User: How does this starting nanobody sit on its target, an RNA methyltransferase from Actinomycetota?

Nanobody: EVQLVESGGGVVQPGGSLRLSCAASGFIFGESQMSWVRQAPGKGPEWVSSIDPDEDLTLYADSVKGRFTISRDNSKNTLYLQMNSLRPEDTALYYCARDIYYGPSFRPDYSSQGTLVTVSS

Target: MAYDEDLANRIRELLGSEPGVDEKRMFGGLAFLIYGNMSVAVSGQGGLLVRVRREDTDKLIERAHVSPMVMAGRETRGWLRVEAAGVRTKRQLHSWVNRGVGYARSLPPK

Predicted complex (target, then binder):
Amino acid sequence: MAYDEDLANRIRELLGSEPGVDEKRMFGGLAFLIYGNMSVAVSGQGGLLVRVRREDTDKLIERAHVSPMVMAGRETRGWLRVEAAGVRTKRQLHSWVNRGVGYARSLPPK
Amino acid sequence: EVQLVESGGGVVQPGGSLRLSCAASGFIFGESQMSWVRQAPGKGPEWVSSIDPDEDLTLYADSVKGRFTISRDNSKNTLYLQMNSLRPEDTALYYCARDIYYGPSFRPDYSSQGTLVTVSS
């Protein structure tokens, strides 16, 4: 099962100096953990998975290329899927990565 | 060879509690999304709960929210389901399943044999 290695490398570049970053195979792809908490992941189904506050889900899924992440056939709250078109530019990707990392950093370390 | 072996079933009165365990081997447990499924007598399979590899995301069927808790111990390759406030309608064969499809539907590729949970007075 393959995932977008270029997207993963772009994320590594953005997180190069970020403390507490680990990588783990998850979701058929590659997740970036902040002190043990998932922040963003390159999905094996394509696109970027982004962890956000549960309260922000309904508003953020109104944006183009954004939908709730699906697990076990169920839509989730607090986890988004952003299609490749929504992270094409460095600015787009940086914005989503910052949001996911910011949320993960707000959580107690694991 | 992938193996999933569950335990913890039994007979319990309404309002009671049980804890199910599912021991996994033959794959990298800590990278796999895991689920519990139940099948009541005369009915088809019903998804109960799922958990991601890192315990950051748990999902529950509406029928069990607030009463059941899914968890895992990746160091012991074991999946758990804590079932509280049990009701007669929770009576079913419970089994664990590995779910690595990651697509828009629930498609487990391996399931355990099942452990019977009976809730009756």

Reply: With each chain numbered sequentially, the binder's CDR2 loop forms salt bridges from Asp54 to target Lys24 and Lys110, and from Asp56 to target Arg51 and Lys110. Binder Leu57 and Leu59 cover target Met71 and Thr76. CDR1 meets target Lys24 and Arg25, while Tyr102 in CDR3 rests on target Phe27 and Gly28. All structures and outcomes here come from a model's assessment of the interface, not from measurement.

User: What does Pro53Asp/Asp54Ile/Tyr102Phe do?

Reply: Predicted binding is greatly reduced relative to the starting design, our reference. The variant has no reliable pose, so any explanation is an inference. Isoleucine cannot keep Asp54's salt bridges to the target lysines, and Asp53 puts a charge where proline touched target Met26.

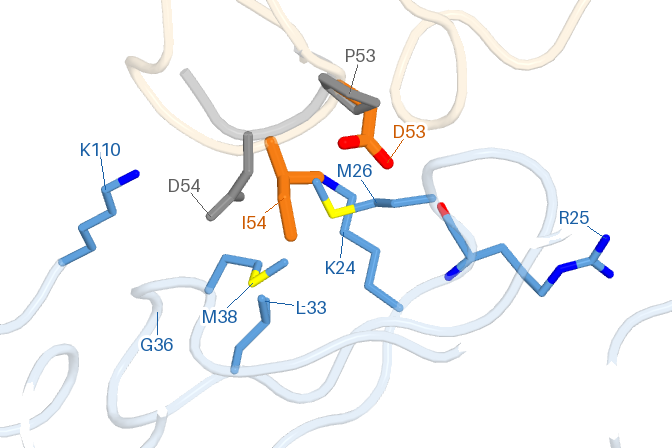
Asp54Ile and Pro53Asp overlaid on the reference pose, with old side chains gray, new ones orange and target residues, including Lys24, Met26 and Lys110, blue. In every panel, a dashed line is a polar contact in that particular model; the discussion ignores those that don't recur across predictions.

User: And Gly30Asp/Pro104Gly?

Reply: Computed binding goes down sharply, and the model cannot place the binder with confidence. In the reference, binder Gly30 hydrogen-bonds through its backbone to target Lys24, and Pro104 grazes target Val70 and Gly73. Losing proline may loosen CDR3, but the two effects cannot be separated.

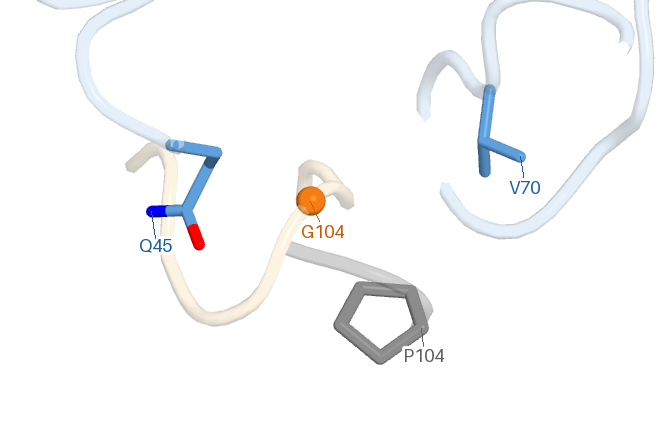
Pro104Gly overlaid on the reference pose, near target Gln45 and Val70.

User: How does Glu31Val/Tyr101Asn fare?

Reply: It is expected to be a much weaker binder, with no dependable pose. Binder Glu31 lay against target Arg25, and Tyr101 made a backbone hydrogen bond to target Gln45. Valine may suit that positively charged arginine less well than glutamate does.

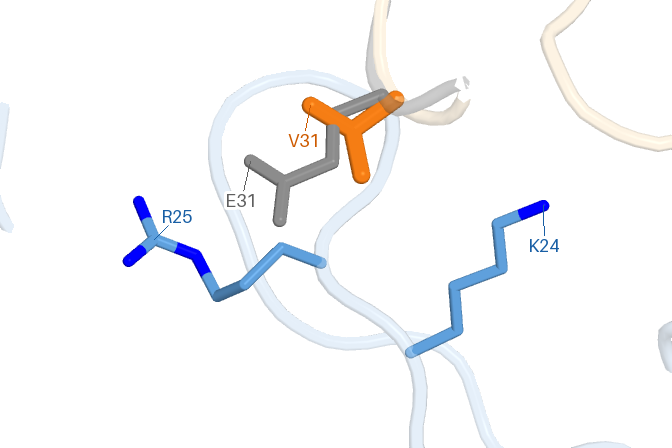
Glu31Val overlaid on the reference pose, beside target Lys24 and Arg25.

User: What about Asp54Glu/Glu55Asp/Ser105Asn?

Reply: The modelled interface deteriorates badly, leaving the pose uncertain. Binder Glu55 and Ser105 had only marginal contacts, whereas Asp54 reached two target lysines. Charge is conserved, so side-chain length or loop shape may matter.

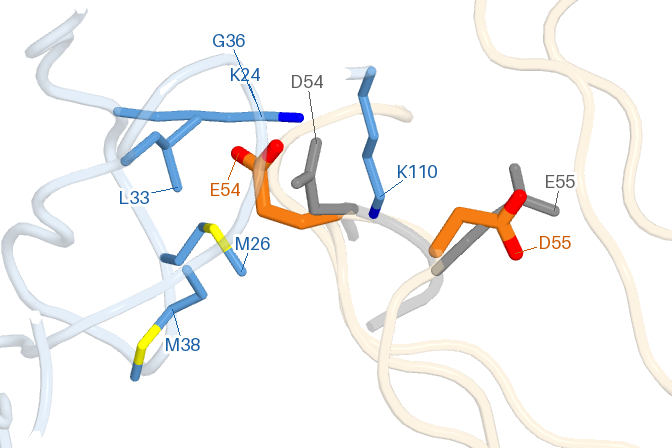
Asp54Glu and Glu55Asp overlaid on the reference pose, near target Lys24, Met26 and Lys110.

User: What happens with Ser35Ala/Ile51Leu/Tyr102Trp?

Reply: This is predicted to weaken binding greatly, and no convincing pose emerges. Tryptophan may be too bulky where tyrosine met target Phe27 and Gly28. Binder Ser35 and Ile51 had little or no target contact, but changing them could disturb the support beneath the loops.

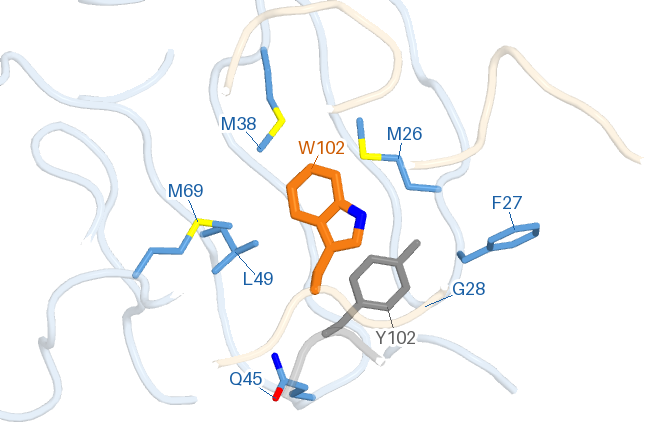
Tyr102Trp with target Phe27, Gly28 and Gln45.

User: And Pro53Leu/Leu57Val?

Reply: Computed binding drops steeply, without a trustworthy pose. Binder Pro53 touched target Met26 and probably stiffened CDR2. Valine may also fall short of target Met71, Thr76 and Trp79, which the longer leucine reached.

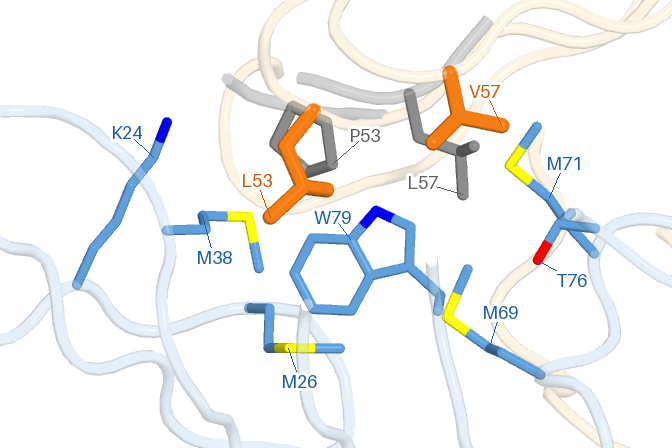
Leu57Val and Pro53Leu with target Met26, Met71, Thr76 and Trp79.

User: What does Ser35Asn/Leu57Tyr give?

Reply: Predicted binding is again far lower, and the placement is unresolved. Tyrosine might crowd the target patch around Met71 and Trp79 that leucine fitted. Binder Ser35 had no consistent target contact, though replacing it could affect the fold.

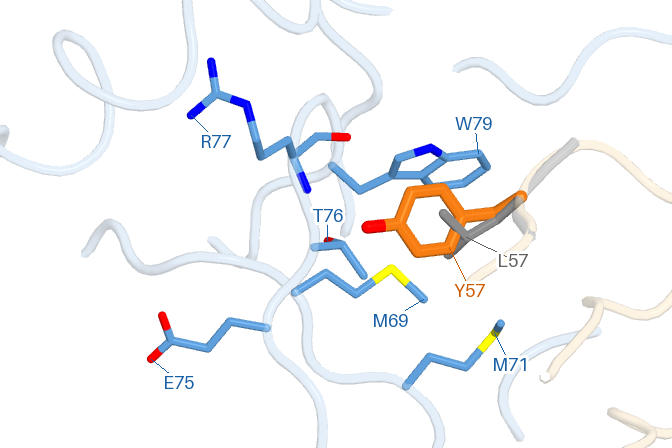
Leu57Tyr overlaid on the reference pose, near target Met71, Thr76 and Trp79.

User: How about Gly30Asp/Asp52Phe/Glu55Gly?

Reply: Predicted binding is essentially unchanged, so the start remains the reference. Binder Asp30 forms a salt bridge with target Lys24, and Phe52 extends beyond target Phe27 to Met38, Met69, Met71 and Trp79. Losses may offset those gains: binder Asp54 gives up its bridge to target Lys24 and its backbone bond to Lys110, and binder Asp56 loses its bond to target Met38.

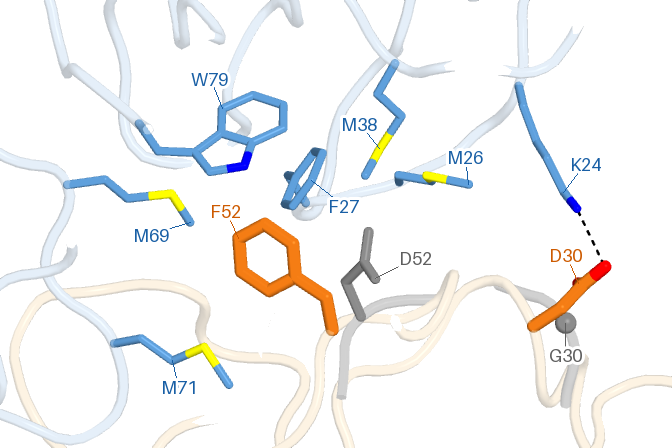
Asp52Phe and Gly30Asp with target Lys24, Phe27, Met71 and Trp79.

User: And Asp52Met/Pro104Tyr?

Reply: The modelled interface deteriorates severely, with no reliable pose to inspect. Binder Asp52 touched target Phe27, and Pro104 skimmed target Val70 and Gly73. The larger replacements may crowd these sites or reshape their loops.

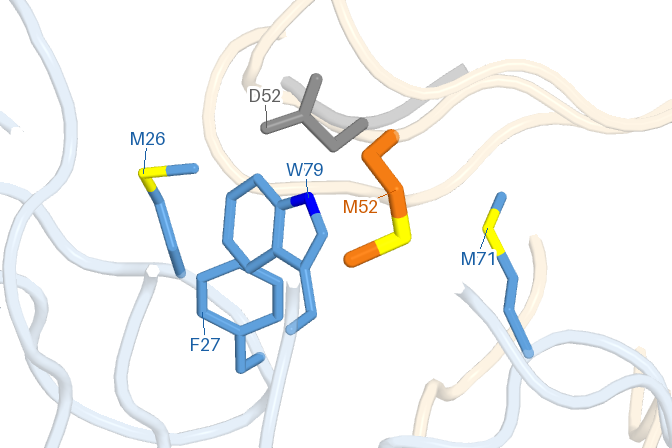
Asp52Met with target Met26, Phe27, Met71 and Trp79.

User: What does Gly30Asp/Asp54Asn/Tyr102Arg do?

Reply: Predicted binding is greatly improved, and this variant becomes the reference. Binder Asn54 gives up the salt bridges but lies against target Lys24, Met26 and Leu33, hydrogen-bonds to the backbone of Gly36 and keeps its backbone bond to Lys110. A neutral amide can donate a hydrogen bond and may suit this partly nonpolar site better than a carboxylate.

Binder Asp30 retains the backbone bond to target Lys24, and binder Glu55 gains one to target Lys110. Arg102 loses tyrosine's packing and only brushes target Gln45. No single change can take the credit.

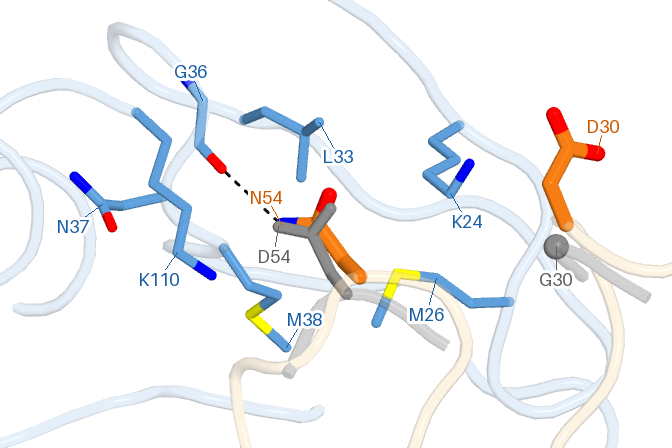
Asp54Asn and Gly30Asp with target Lys24, Leu33, Gly36 and Lys110.

User: What about Asp52Met/Leu59Met?

Reply: Computed binding goes down against the new reference. Binder Met59 adds contact with target Arg74, but Met52 keeps only target Phe27, losing Met26. Binder Asn54 also slips off target Lys24 and Leu33, suggesting that CDR2 sits less snugly.

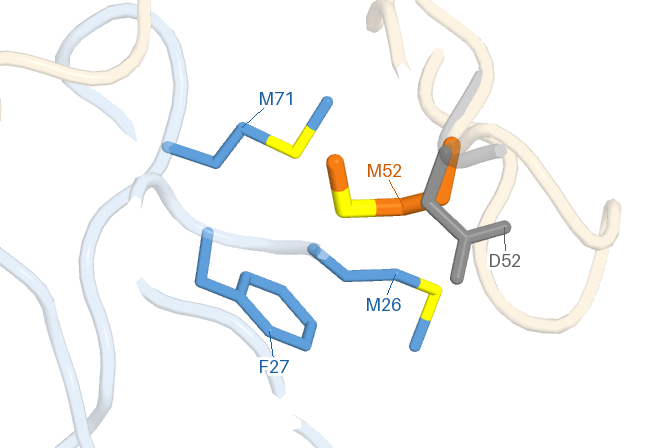
Asp52Met with target Met26, Phe27 and Met71.

User: And Asp52Phe/Leu57Phe/Thr58Ile?

Reply: This is expected to be a far weaker binder. Its Phe52 trades target Met26 for Met69 and Met71, its Phe57 keeps leucine's partners, and its Ile58 makes no lasting contact. Binder Asn54 loses target Lys24, Leu33 and the Gly36 bond, so the added bulk may displace the loop.

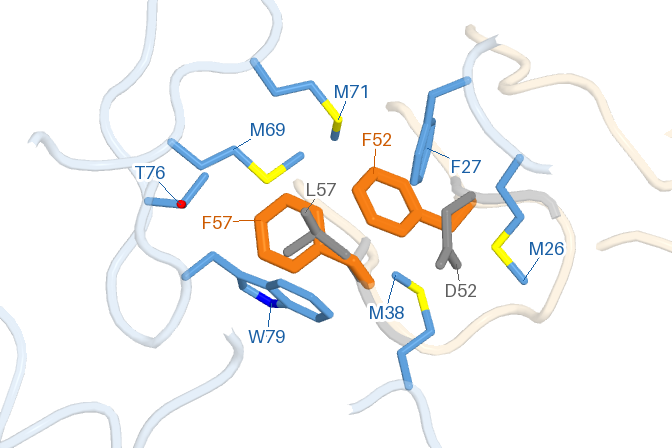
Leu57Phe and Asp52Phe with target Phe27, Met69, Met71 and Trp79.

User: How does Asp30Tyr/Asn54Trp/Pro104Met fare?

Reply: Computed binding falls sharply, and the model finds no settled pose. Tryptophan is probably too large for asparagine's niche by target Leu33 and Gly36. The variant also removes the acid near target Lys24 and binder Pro104, which in this reference touches target Val70 and shares a backbone bond with Gly73.

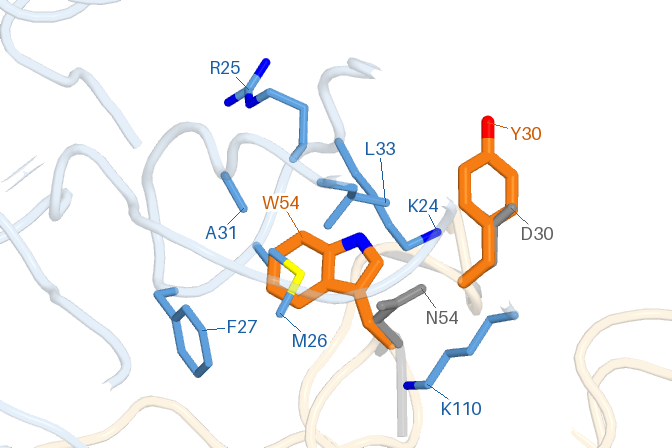
Asn54Trp and Asp30Tyr overlaid on the reference pose, near target Lys24, Met26 and Leu33.

User: What happens with Asp52Ile/Asp56Tyr?

Reply: The pair is predicted to weaken binding substantially. Binder Ile52 reaches target Met71 and Trp79, and Tyr56 bonds to the backbone of target Gly36. However, Asp56's salt bridges to target Arg51 and Lys110 disappear, as does binder Asn54's bond to target Gly36. The extra packing seems a poor substitute for that charge pairing.

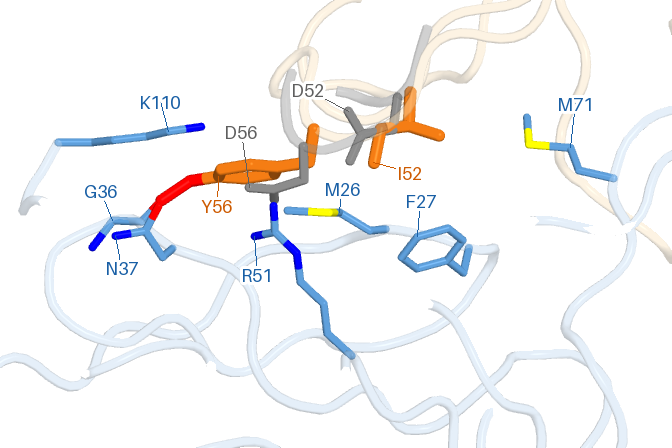
Asp56Tyr and Asp52Ile with target Gly36, Arg51, Met71 and Lys110.

User: And Glu55Gly/Leu57Phe/Pro104Gly?

Reply: Predicted binding is much reduced. Binder Gly55 loses the backbone bond to target Lys110, and Phe57 keeps target Trp79 but leaves Met71 and Thr76. Binder Gly104 bonds to the backbones of target Ala72 and Gly73, although two new glycines may make the loops costlier to order.

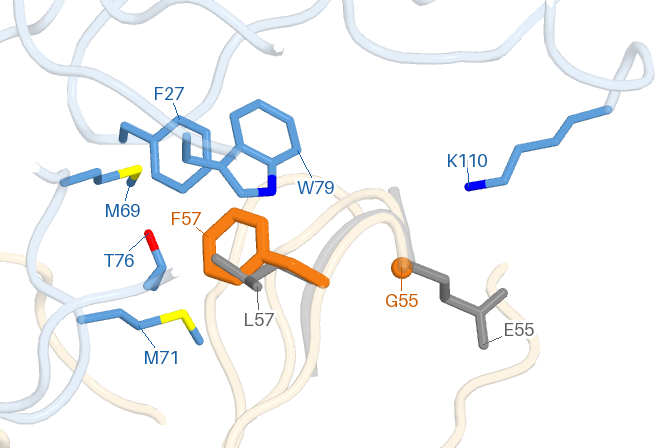
Leu57Phe and Glu55Gly with target Met71, Thr76, Trp79 and Lys110.

User: What about Ile28Thr/Arg102Glu?

Reply: The modelled interface improves, making this the reference. Where arginine only brushed target Gln45, binder Glu102 forms a salt bridge with target Arg81, a hydrogen bond to Ser43 and a backbone bond to Gln45, while nestling against Phe27, Leu49 and Met69. Binder Ile100 gains a backbone bond to target Gly28.

An acid plausibly settles where the target's Arg81 would repel another arginine. Binder position 28 has no stable target contact before or after, though an indirect contribution remains possible.

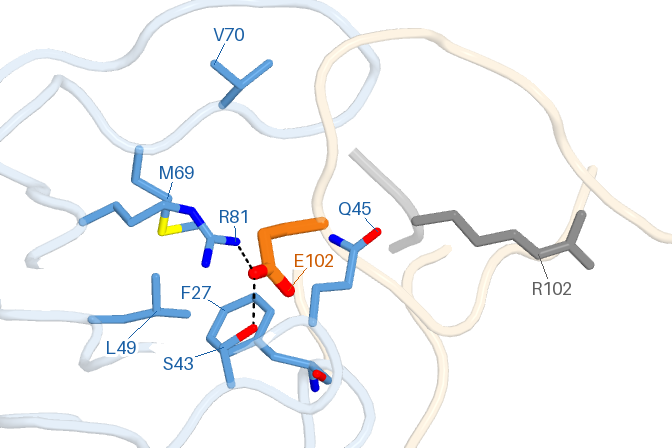
Arg102Glu, with the old binder overlaid on the new pose, among target Phe27, Ser43, Gln45 and Arg81.

User: What does Asp52Leu/Pro104Gly give?

Reply: Computed binding goes down. Binder Leu52 adds target Trp79, and Gly104 gains backbone bonds to target Ala72 and Gly73. Losses along CDR2 may outweigh these: binder Asn54 leaves target Leu33, Glu55 loses its bond to target Lys110, and Asp56 stops packing against target Met38.

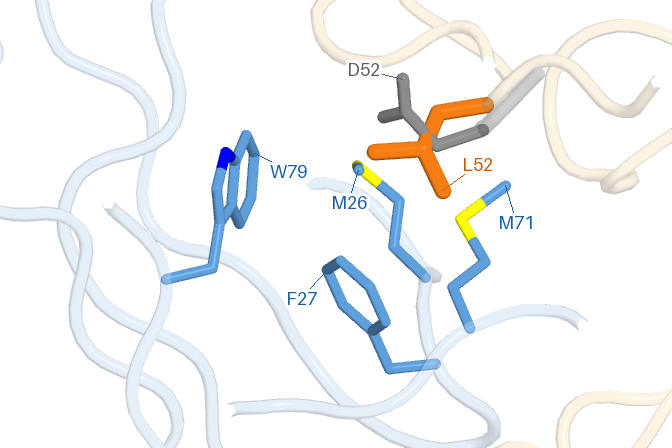
Asp52Leu with target Met26, Phe27, Met71 and Trp79.

User: And Pro104Gly/Ser105Arg?

Reply: The modelled interface deteriorates markedly. Both positions touch the target only lightly before and after. Elsewhere, binder Phe106 gains packing, but Asp30 loses its salt bridge to target Lys24 and Ile100 its bond to target Gly28, suggesting a wider rearrangement.

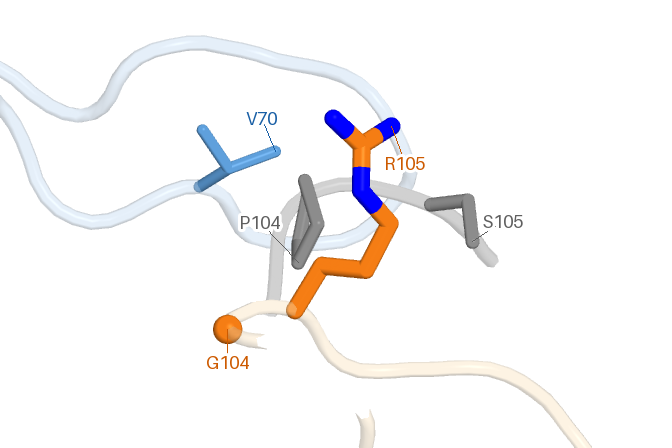
Pro104Gly and Ser105Arg near target Val70, with the old binder overlaid on the new pose.

User: How about Pro104Gly/Arg107Tyr?

Reply: It is expected to be a much weaker binder. Local contacts do not explain this, since binder position 104 stays peripheral and 107 has no regular target partner. Despite some gains along CDR3, binder Asp30 loses its bridge to target Lys24, Asp52 leaves target Met71 and Leu59 leaves target Thr76, perhaps because the nanobody shifts.

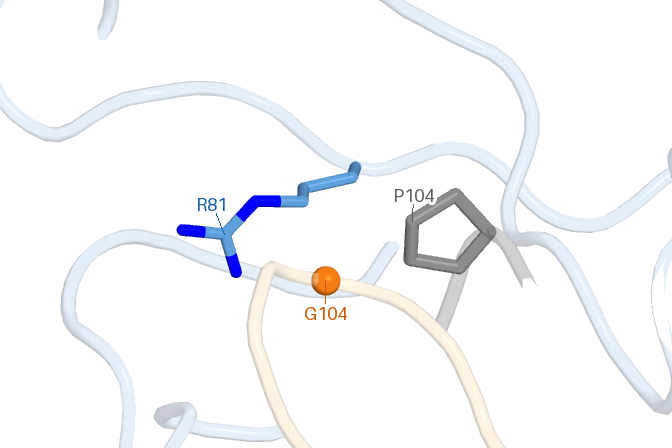
Pro104Gly near target Arg81, with the old binder overlaid on the new pose.

User: Which design is best overall?

Reply: The one carrying Ile28Thr/Gly30Asp/Asp54Asn/Tyr102Glu is expected to be a far stronger binder than the start, and its interface is confidently modelled.

Its sequence is: EVQLVESGGGVVQPGGSLRLSCAASGFTFDESQMSWVRQAPGKGPEWVSSIDPNEDLTLYADSVKGRFTISRDNSKNTLYLQMNSLRPEDTALYYCARDIYEGPSFRPDYSSQGTLVTVSS

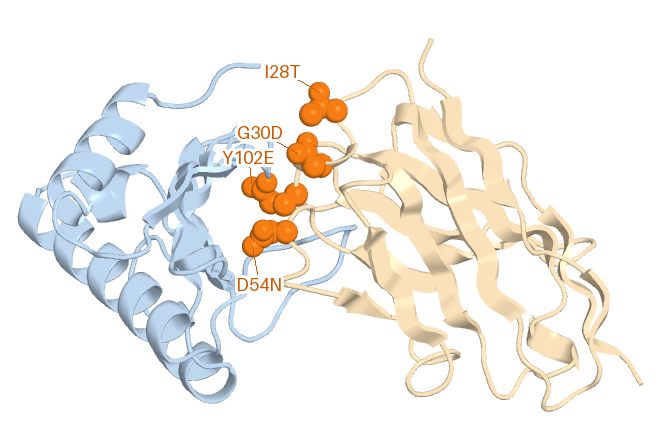
The whole final complex, with the target pale blue, the binder pale orange and side chains that differ from the start as orange spheres.

User: What does this target want from a binder?

Reply: The predictions favor acids facing its basic residues: binder Asp56 for target Arg51 and Lys110, Glu102 for target Arg81, and Asp30 for target Lys24. At binder position 54 they favor a small neutral amide that can reach the backbone of target Gly36. Leucines at binder 57 and 59 suit the patch around target Met71 and Thr76.

They also favor keeping binder Asp52, Pro53 and Pro104. Hydrophobic replacements at 52 often add contacts while neighbouring CDR2 residues lose theirs, and no variant carrying one improves predicted binding. Every variant replacing either proline fares worse. Because the changes come in groups, these preferences are inferences, but the predictions argue against adding bulk to CDR2, removing the charge at binder 56 or loosening CDR3 with glycine.